The target was acylphosphatase from Staphylococcus aureus, a small enzyme that hydrolyses acyl phosphates. The site was a largely helical face with an adjoining strand, and the binder was an antibody Fv.

Target sequence: MRHIHLQVFGRVQGVGFRYFTQRIAMNYNIVGTVQNVDDYVEIYAQGDDADIERFIQGVIEGASPASNVTSHQLEELELNQKLSDFRSI

Starting Fv: VH: QVQLVQSGAEVKKPGASVKVSCKGSGYDFTSSFDHWVRQAPGQRLEWIGEIYSADGFTKYNQKFKGRVTLTVDISASTAYMELSSLRSEDTAVYYCARILGPSPGGGLDIWGQGTLVTVSS VL: DVVMTQSPLSLPVTPGEPASISCRSSQSVLFSSDLNLLNWYLQKPGQSPQLLIYGASRRASGVPDRFSGSGSGTDFTLKISRVEAEDVGVYYCMQGLGDPATFGQGTKVEIK

In silico complex, binder last:
């Protein structure tokens, strides 16, 4: 079980990025949030180790077909047992 | 309890437009996937498109490109489907359906009751 | 478009007997190593569709364990271990990987 903070930079807003991110999260049983912040996308995600790895790869490879992820920042966080769903904020 | 309630049956002439509403209750509407599916008499189910309530991102079946518009009103917890340039082959029951929870595989787990749209001269 | 082909299209059954419905897709619907974007719905007479199986093999909430799904890639099966009277209706498979999402023709299950 891992909890992560992921920031994604590039052409990641206005291209359906949050939609595809939430779809990937649902497919891998990830809980957390996705949000447009300034010119990047901010993600908090928690799930089993293998699922989190698949989620991260799907997102940084460009969750949306129209997106182009140029860089990302990833930070490990303490587990949060209060997280129960994945939502766009 | 989670519920989708659609607007009532419509009778339209060819060339007109129809707008069907789908009001959700019992859940947080702000990041839902709202799908529209139709079924002509005696035919299979046909996917029309979907809209993501958080930002209005849409995907449409290309068969309906240019004739269908999906919208949401978050404050009213309501999704809308508008179909223009109606033809007799658009006569069908139109369903809204949603993916609400973590559901690997993306199954449509909540469906509205359906709205019959009849297109006749 | 991904073409979904169901077999049989009509399936008369005796209550208590097993039933099996095949669904074949023209392209793989495998999203990841073990997740197929393949769903099964039942449309009972006069009702909206209801989700039975998602991810090819996972039962939706409230679906009896007599329903099971299997398969991967392009070939899928829905099984009902013992058909009951309330199981009558039209069964549809649906793929959600391709754009657009598409349904099979439907399999009408009815009591003979």
């Amino acid at each position: 079980m891992r909890h992560i903070h992921l920031q994604v930079f590039g052409r990641v807003q206005g291209v359906g990025f949050r939609y595809f991110t939430q779809r990937i999260a649902m497919n891998y049983n990830i809980v957390g949030t996705v949000q447009n912040v300034d010119d990047y996308v901010e993600i908090y995600a928690q799930g089993d180790d293998a699922d989190i790895e698949r989620f991260i790869q799907g997102v940084i490879e460009g969750a949306s077909p129209a997106s182009n992820v140029t860089s990302h920042q990833l930070e490990e966080l303490e587990l949060n047992q209060k997280l129960s769903d994945f939502r766009s904020i | 309890q989670v519920q989708l309630v659609q607007s009532g049956a419509e009778v339209k002439k060819p060339g007109a437009s129809v707008k069907v509403s789908c009001k959700g209750s019992g859940y947080d509407f702000t990041s839902s996937f709202d799908h529209w599916v139709r079924q002509a008499p005696g035919q299979r189910l046909e996917w029309i498109g979907e809209i993501y309530s958080a930002d209005g991102f849409t995907k449409y079946n290309q068969k309906f490109k240019g004739r269908v518009t999906l919208t949401v009103d978050i404050s009213a917890s309501t999704a809308y489907m508008e179909l223009s340039s109606l033809r007799s082959e658009d006569t069908a029951v139109y369903y809204c359906a949603r993916i609400l929870g973590p559901s690997p595989g993306g199954g449509l787990d909540i469906w509205g009751q359906g709205t019959l749209v009849t297109v006749s001269s | 478009d991904v073409v979904m082909t169901q077999s049989p299209l009509s399936l008369p059954v005796t209550p208590g007997e097993p039933a099996s419905i095949s669904c074949r897709s023209s392209q793989s619907v495998l999203f990841s190593s073990d997740l197929n974007l393949l769903n099964w719905y039942l449309q009972k007479p006069g009702q909206s569709p209801q989700l039975l199986i998602y991810g090819a093999s996972r039962r939706a909430s409230g679906v009896p364990d007599r329903f099971s799904g299997s398969g991967s890639g392009t070939d899928f099966t829905l099984k009902i271990s013992r058909v009951e009277a309330e199981d009558v209706g039209v069964y549809y498979c649906m793929q959600g990987l391709g754009d657009p999402a598409t349904f099979g023709q439907g399999t009408k299950v009815e009591i003979k």

The site centred on the Arg18 to Tyr28 helix, flanked by Arg54 and the Phe86 to Ser88 strand. Binder residues carry VH or VL, unprefixed residues are the target's, and numbering is sequential along each chain rather than Kabat-style. All structures were modelled and all binding effects computed from them, with nothing measured. Each mutant was compared with the parent sequence, meaning the best design so far.

The first mutant was VH Ser31→Asn in CDR-H1, where serine touched Ser88 and hydrogen-bonded through its backbone to Gln22. In silico, affinity was about the same, and the change was not kept. The pose was too uncertain to assign new contacts.

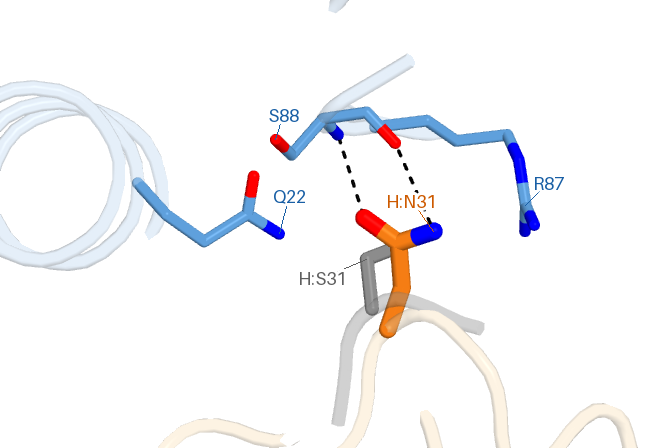
VH Ser31→Asn near Gln22, Arg87 and Ser88, with the old side chain gray, the new one orange and target residues blue. The close-ups each come from a single predicted structure, whose polar contacts are dashed; the description keeps to bonds found in a majority of the models.

VH Ser31→Asn was then combined with VH Phe57→Tyr and VH Lys59→Trp in CDR-H2. The phenylalanine had covered Gly16, Tyr19 and Phe20, and the lysine lay against Tyr19. Predicted binding went down. No reliable pose emerged, though larger side chains may have crowded Tyr19.

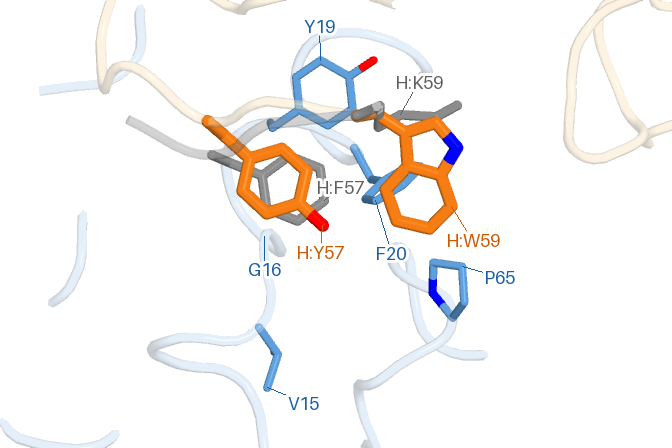
VH Phe57→Tyr and VH Lys59→Trp near Gly16, Tyr19 and Phe20.

VL Gly96→Ser altered a CDR-L3 position with no consistent target contact. In this variant, modelled recognition was intact, and the parent sequence stayed. Serine did not engage the target either, and gains elsewhere at Tyr28 and Arg54 may have balanced losses at Arg18 and Asn27.

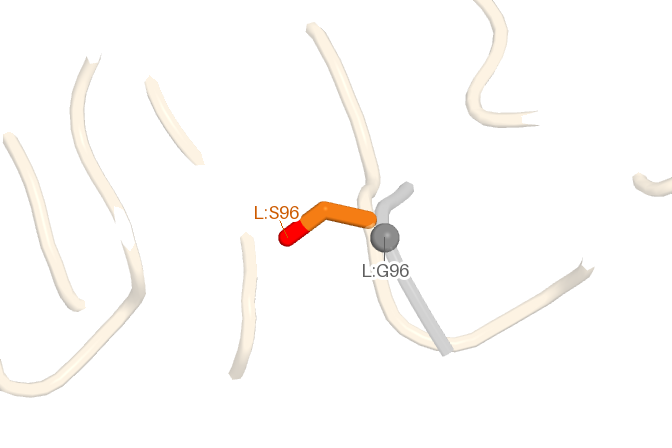
VL Gly96→Ser, with no target residue close enough to draw.

VH Leu108→Met replaced a CDR-H3 residue that lacked any steady partner on the target. The calculation left affinity essentially unaltered, and leucine stayed. Methionine also remained out of contact, as might be expected of a conservative swap outside the interface.

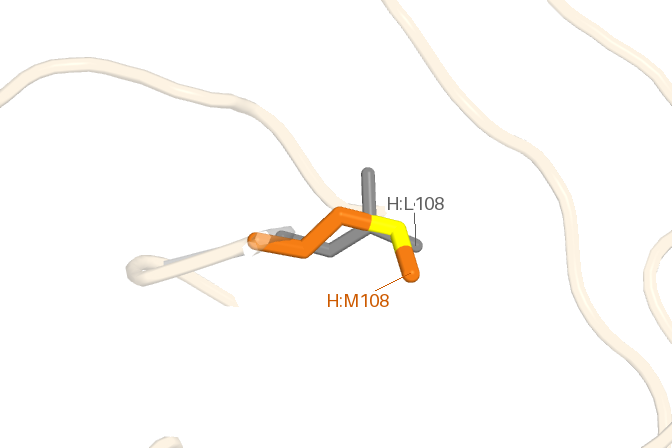
VH Leu108→Met, with no target residue in drawing range.

VH Ser53→Pro changed a noncontacting CDR-H2 residue. Binding was predicted to fall, and the complex could not be placed reliably. Proline restricts the backbone and removes an amide hydrogen, so it may have disturbed neighbouring VH Tyr52, which lay against Arg18, Tyr19 and Gln22.

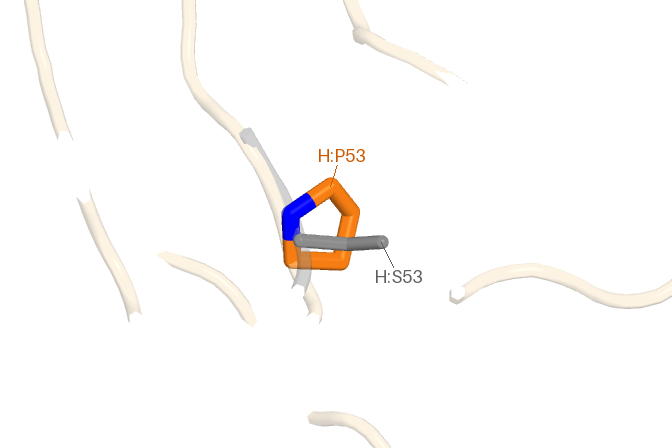
VH Ser53→Pro, with the old binder overlaid on the new pose and no target residue nearby.

Next came VH Ser31→Asp, VH Pro104→Arg and VL Leu37→Met. The serine had met Gln22 and Ser88, the proline rested on Asn27, and the leucine grazed Asn27. Modelled recognition was probably poorer. Without a dependable pose, the contacts offered no explanation.

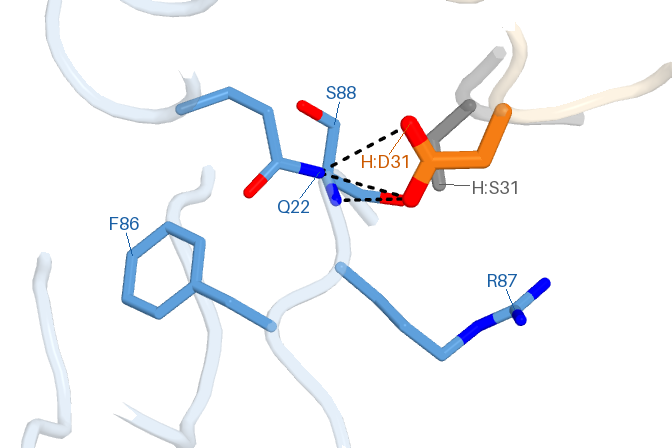
VH Ser31→Asp near Gln22, Phe86, Arg87 and Ser88.

Another mutant joined VH Ser103→Lys, VH Leu108→Met and VL Ser32→Asn. The VH serine had only brushed Met26, the leucine was out of contact, and the VL serine, in CDR-L1, lay against Tyr28. In silico, affinity rose greatly, and this became the parent sequence.

VH Lys103 formed a backbone-to-backbone hydrogen bond with Met26. VL Asn32 hydrogen-bonded to Tyr28 and, through its backbone, to Arg54, while VL Asp34 also gained a bond to Tyr28. Asparagine reaches farther than serine and can both donate and accept, which plausibly suited this polar patch. Neither serine replacement was tested alone, so the credit could not be divided.

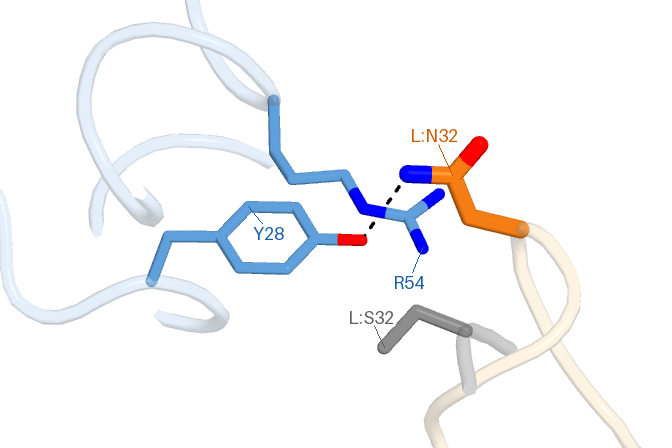
VL Ser32→Asn near Tyr28 and Arg54.

VH Tyr52→Met, VL Asp34→Tyr and VL Leu35→Met followed. The tyrosine had touched Arg18, Tyr19 and Ser88 and hydrogen-bonded to Gln22. The aspartate bonded to Tyr28 and salt-bridged Arg54, and the leucine covered Asn27 and Tyr28. Predicted binding dropped sharply. No trustworthy pose remained, perhaps because both chains lost polar anchors at once.

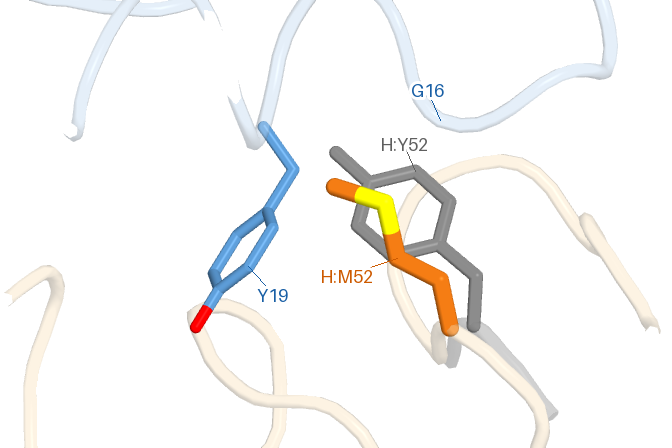
VH Tyr52→Met near Gly16 and Tyr19, with the old binder overlaid on the new pose.

VH Ser31→Asn returned alongside VL Val29→Leu and VL Gly98→His. The serine had hydrogen-bonded to Gln22 and the Ser88 backbone, while neither VL residue held a contact. Modelled recognition was slightly better, and all three changes were carried forward.

VH Asn31 bonded to Gln22 and the Phe86 backbone and leaned on Arg87. Nearby, VH Thr30 gained a hydrogen bond to Arg87, and VH Tyr52 gained one to Ser88. A closer fit to the strand may have helped, but asparagine alone had been neutral earlier. The VL changes, still out of contact, or the new background could also have mattered.

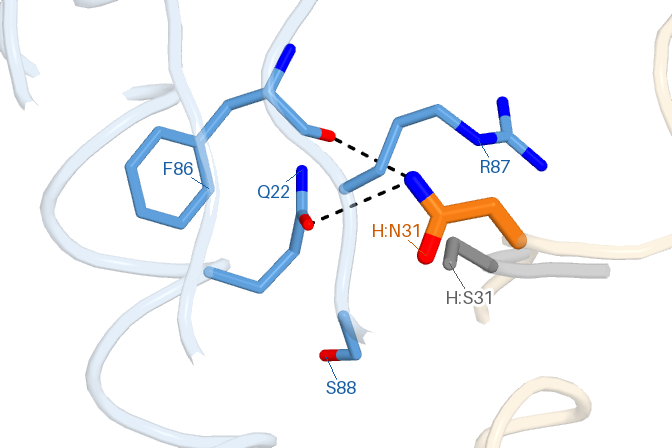
VH Ser31→Asn near Gln22, Phe86, Arg87 and Ser88.

VH Pro102→Ser replaced a CDR-H3 proline resting on Asn29. Computed affinity hardly moved, and proline was retained. Serine hydrogen-bonded to the backbones of Met26 and Asn29, but VL Asn32 lost its backbone bond to Arg54 and VL Asp34 its packing against Tyr28, suggesting an even trade.

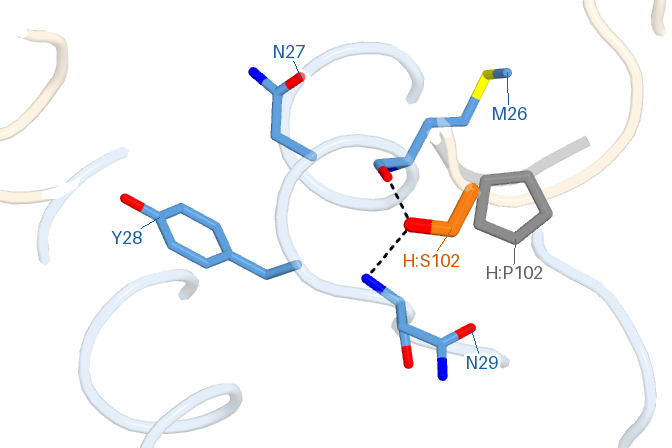
VH Pro102→Ser near Met26, Asn27, Tyr28 and Asn29.

VH Asn31→Asp came with VL Asp34→Phe and VL Leu37→Asp. The asparagine had engaged Gln22, Phe86 and Arg87, the aspartate held Tyr28 and Arg54, and the leucine had no steady partner. Predicted binding went far down, with no reliable pose. Phenylalanine cannot form the Arg54 salt bridge, and the new carboxylates may have been poorly accommodated.

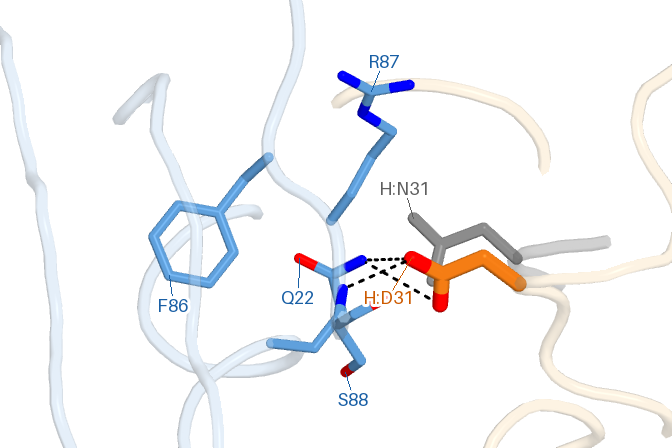
VH Asn31→Asp near Gln22, Phe86, Arg87 and Ser88.

The next mutant carried VH Pro102→Arg, VL Phe31→Tyr and VL Leu35→Pro. The proline had touched Asn29, the phenylalanine Ile24, and the leucine Asn27 and Tyr28. Recognition was poorer in the model. Arginine reached Val31, tyrosine lay on Asn27 and Tyr28, and the new proline only skimmed Asn27. VH Asn31 also lost its bonds to Gln22 and Phe86. Weaker hydrophobic packing by CDR-L1 was one plausible cause.

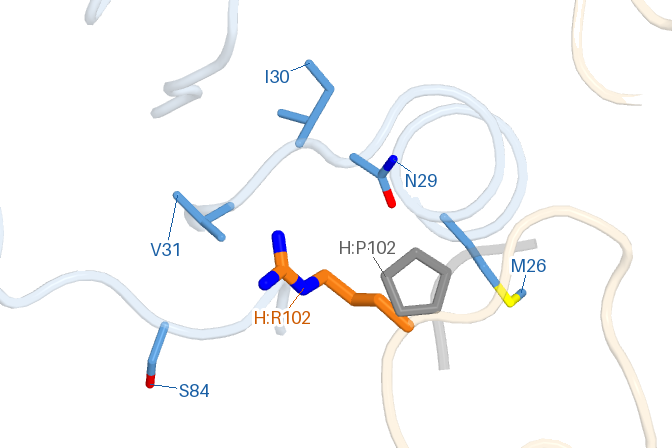
VH Pro102→Arg near Met26, Asn29, Val31 and Ser84.

VH Thr30→Trp, VH Phe33→Ile and VL Phe31→Leu were tried together. The threonine had bonded to Arg87, VH Phe33 spanned Tyr19, Gln22, Arg23 and Met26, and VL Phe31 touched Ile24. In silico, affinity fell. The pose shifted, with tryptophan against Arg87, leucine against Phe20, Ile24 and Pro65, and isoleucine scarcely reaching Tyr19 and Arg23. A smaller, branched side chain probably could not cover the helix as the ring had.

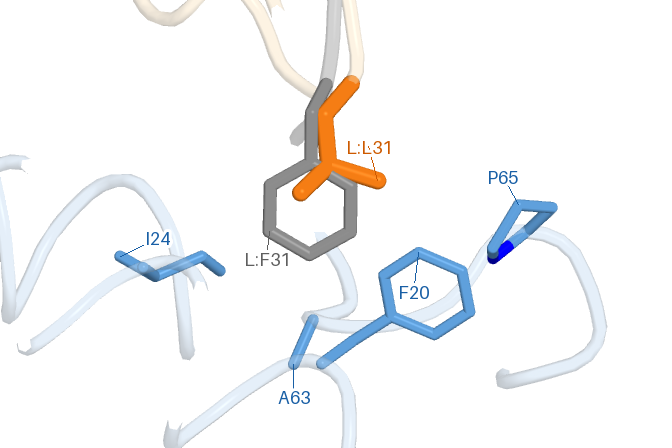
VL Phe31→Leu near Phe20, Ile24 and Pro65, with the old binder overlaid on the new pose.

VH Tyr52→Asp, VH Gly101→Asp and VH Pro104→Arg introduced three charges. The tyrosine had engaged Tyr19, Gln22 and Ser88, the glycine grazed Met26, and the proline lay on Asn27. Predicted binding fell steeply. The pose was unresolved, but losing aromatic packing and placing charge near Met26 could both have been costly.

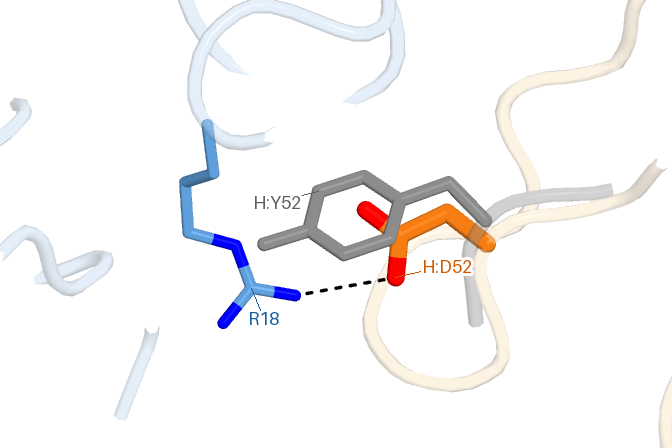
VH Tyr52→Asp near Arg18, with the old binder overlaid on the new pose.

VL Gly96→Tyr revisited the CDR-L3 glycine, which by now just brushed Arg23. In this variant, modelled recognition was better, and it became the parent sequence. Tyrosine lay against Arg23 and hydrogen-bonded to it through its own backbone. Aromatic rings pack well along arginine, so the ring probably filled space that glycine, or serine in the earlier background, could not.

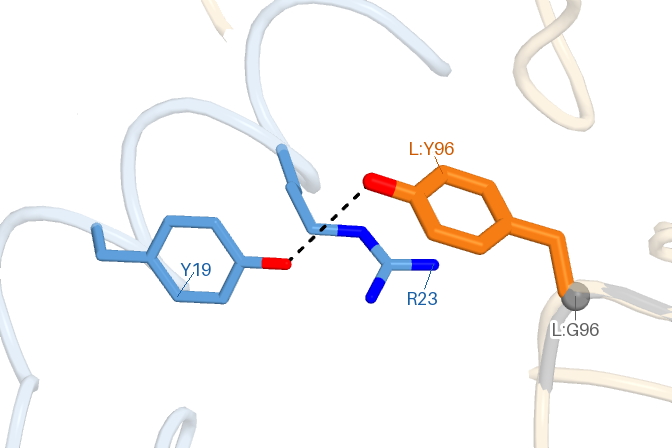
VL Gly96→Tyr near Tyr19 and Arg23.

VH Thr30→Trp, VH Gly101→Trp and VH Pro104→Thr replaced residues that had bonded to Arg87, grazed Met26 and rested on Asn27, respectively. Computed affinity was much lower. VH Trp30 bonded to the Ser88 backbone, and VH Trp101 spread over Met26, Val31, Ser84 and Asp85, while VH Thr104 lost contact. The added bulk may have displaced better interactions, since VH Tyr52 lost its bond to Ser88 and VH Asp55 its packing against Arg18.

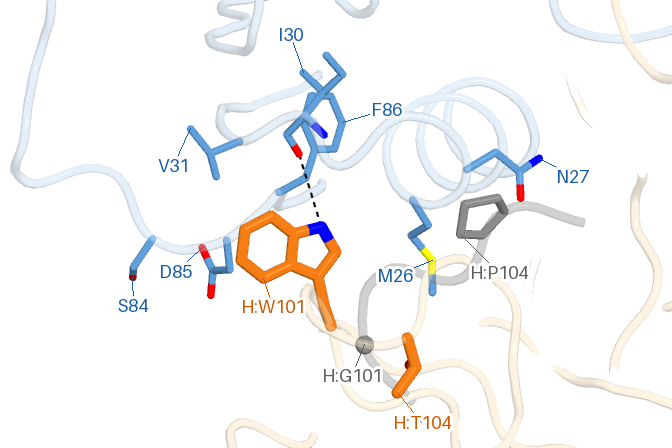
VH Gly101→Trp and VH Pro104→Thr near Met26, Asn27, Val31 and Asp85.

VH Glu50→Trp, VH Asp55→Tyr and VH Ile99→Tyr came next. The glutamate had hydrogen-bonded to Tyr19, the aspartate salt-bridged Arg18, and the isoleucine touched Met26. Binding was predicted to drop heavily, and no pose was convincing. Large rings probably fitted badly where acids had matched the helix's hydrogen-bond donors.

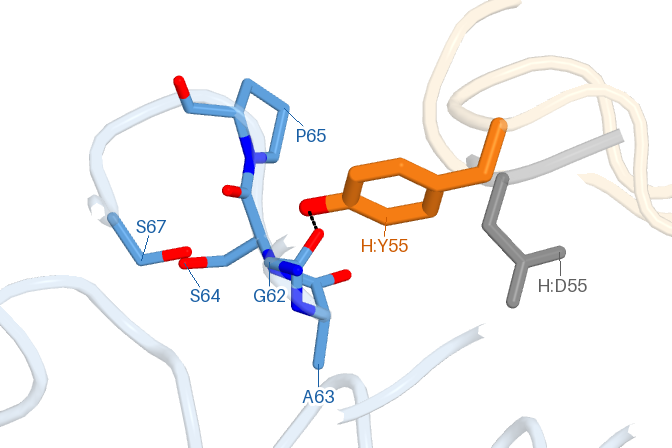
VH Asp55→Tyr near Ala63, Ser64 and Pro65, with the old binder overlaid on the new pose.

VH Lys103→Ser and VL Tyr96→Gly restored two starting residues, accompanied by VL Asn32→Pro. The lysine had bonded to Met26, the tyrosine to Arg23, and the asparagine to Tyr28 and Arg54. Modelled recognition was far poorer. Each replacement only grazed those partners, and proline has no donor to offer. This suggested that the three positions mattered collectively.

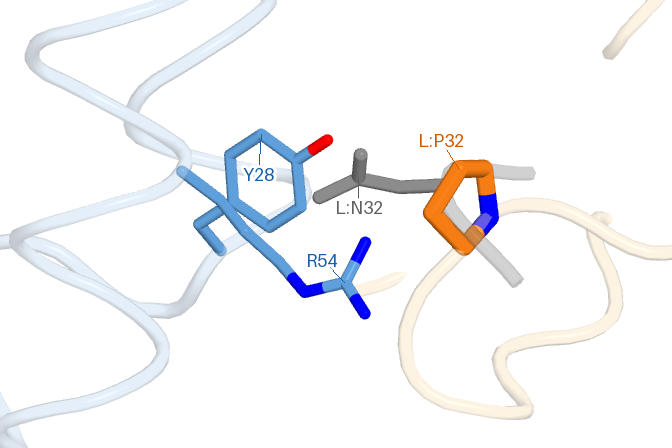
VL Asn32→Pro near Tyr28 and Arg54, with the old binder overlaid on the new pose.

The best design therefore carried VH Ser31→Asn, VH Ser103→Lys, VH Leu108→Met, VL Val29→Leu, VL Ser32→Asn, VL Gly96→Tyr and VL Gly98→His. It was predicted to bind far better than the starting Fv, with moderate confidence in the modelled interface.

Final Fv: VH: QVQLVQSGAEVKKPGASVKVSCKGSGYDFTNSFDHWVRQAPGQRLEWIGEIYSADGFTKYNQKFKGRVTLTVDISASTAYMELSSLRSEDTAVYYCARILGPKPGGGMDIWGQGTLVTVSS VL: DVVMTQSPLSLPVTPGEPASISCRSSQSLLFNSDLNLLNWYLQKPGQSPQLLIYGASRRASGVPDRFSGSGSGTDFTLKISRVEAEDVGVYYCMQYLHDPATFGQGTKVEIK

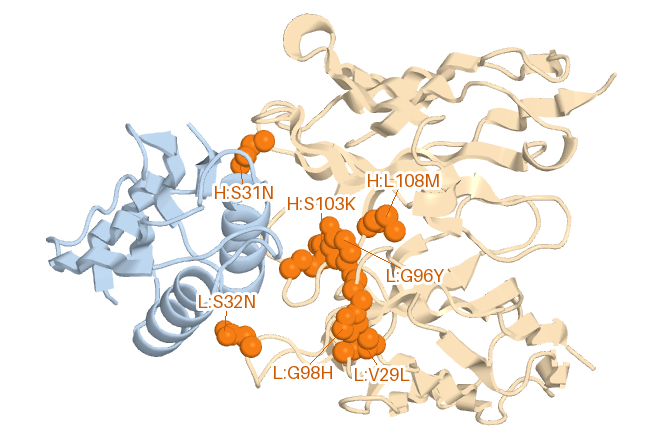
The whole final complex, with the target pale blue, the binder pale orange and side chains that differ from the start as orange spheres.

The predictions favored aromatic cover along the central helix: VH Phe33, VH Tyr52 and VH Phe57 around Tyr19, VL Phe31 on Ile24, and VL Tyr96 on Arg23, the only gain isolated by a single change. They also favored acids at VH 50, VH 55 and VL 34, facing Tyr19, Arg18 and Arg54, and aliphatic packing from VH Ile99 and VL Leu35. Neutral amides suited the edges, with VL Asn32 at Tyr28 and Arg54 and, less certainly, VH Asn31 at the strand. CDR-H3 contributed backbone hydrogen bonds from VH Lys103 to Met26 and from VH Gly105 to Asn27.

The predictions disfavored exchanging those acids for rings, removing the rings at VH 33 or VH 52, replacing VH Gly101 or VH Pro104, and putting proline at VH 53, VL 32 or VL 35. Apart from VH 53, these warnings came from combined changes, so they applied more firmly to the combinations than to any one position.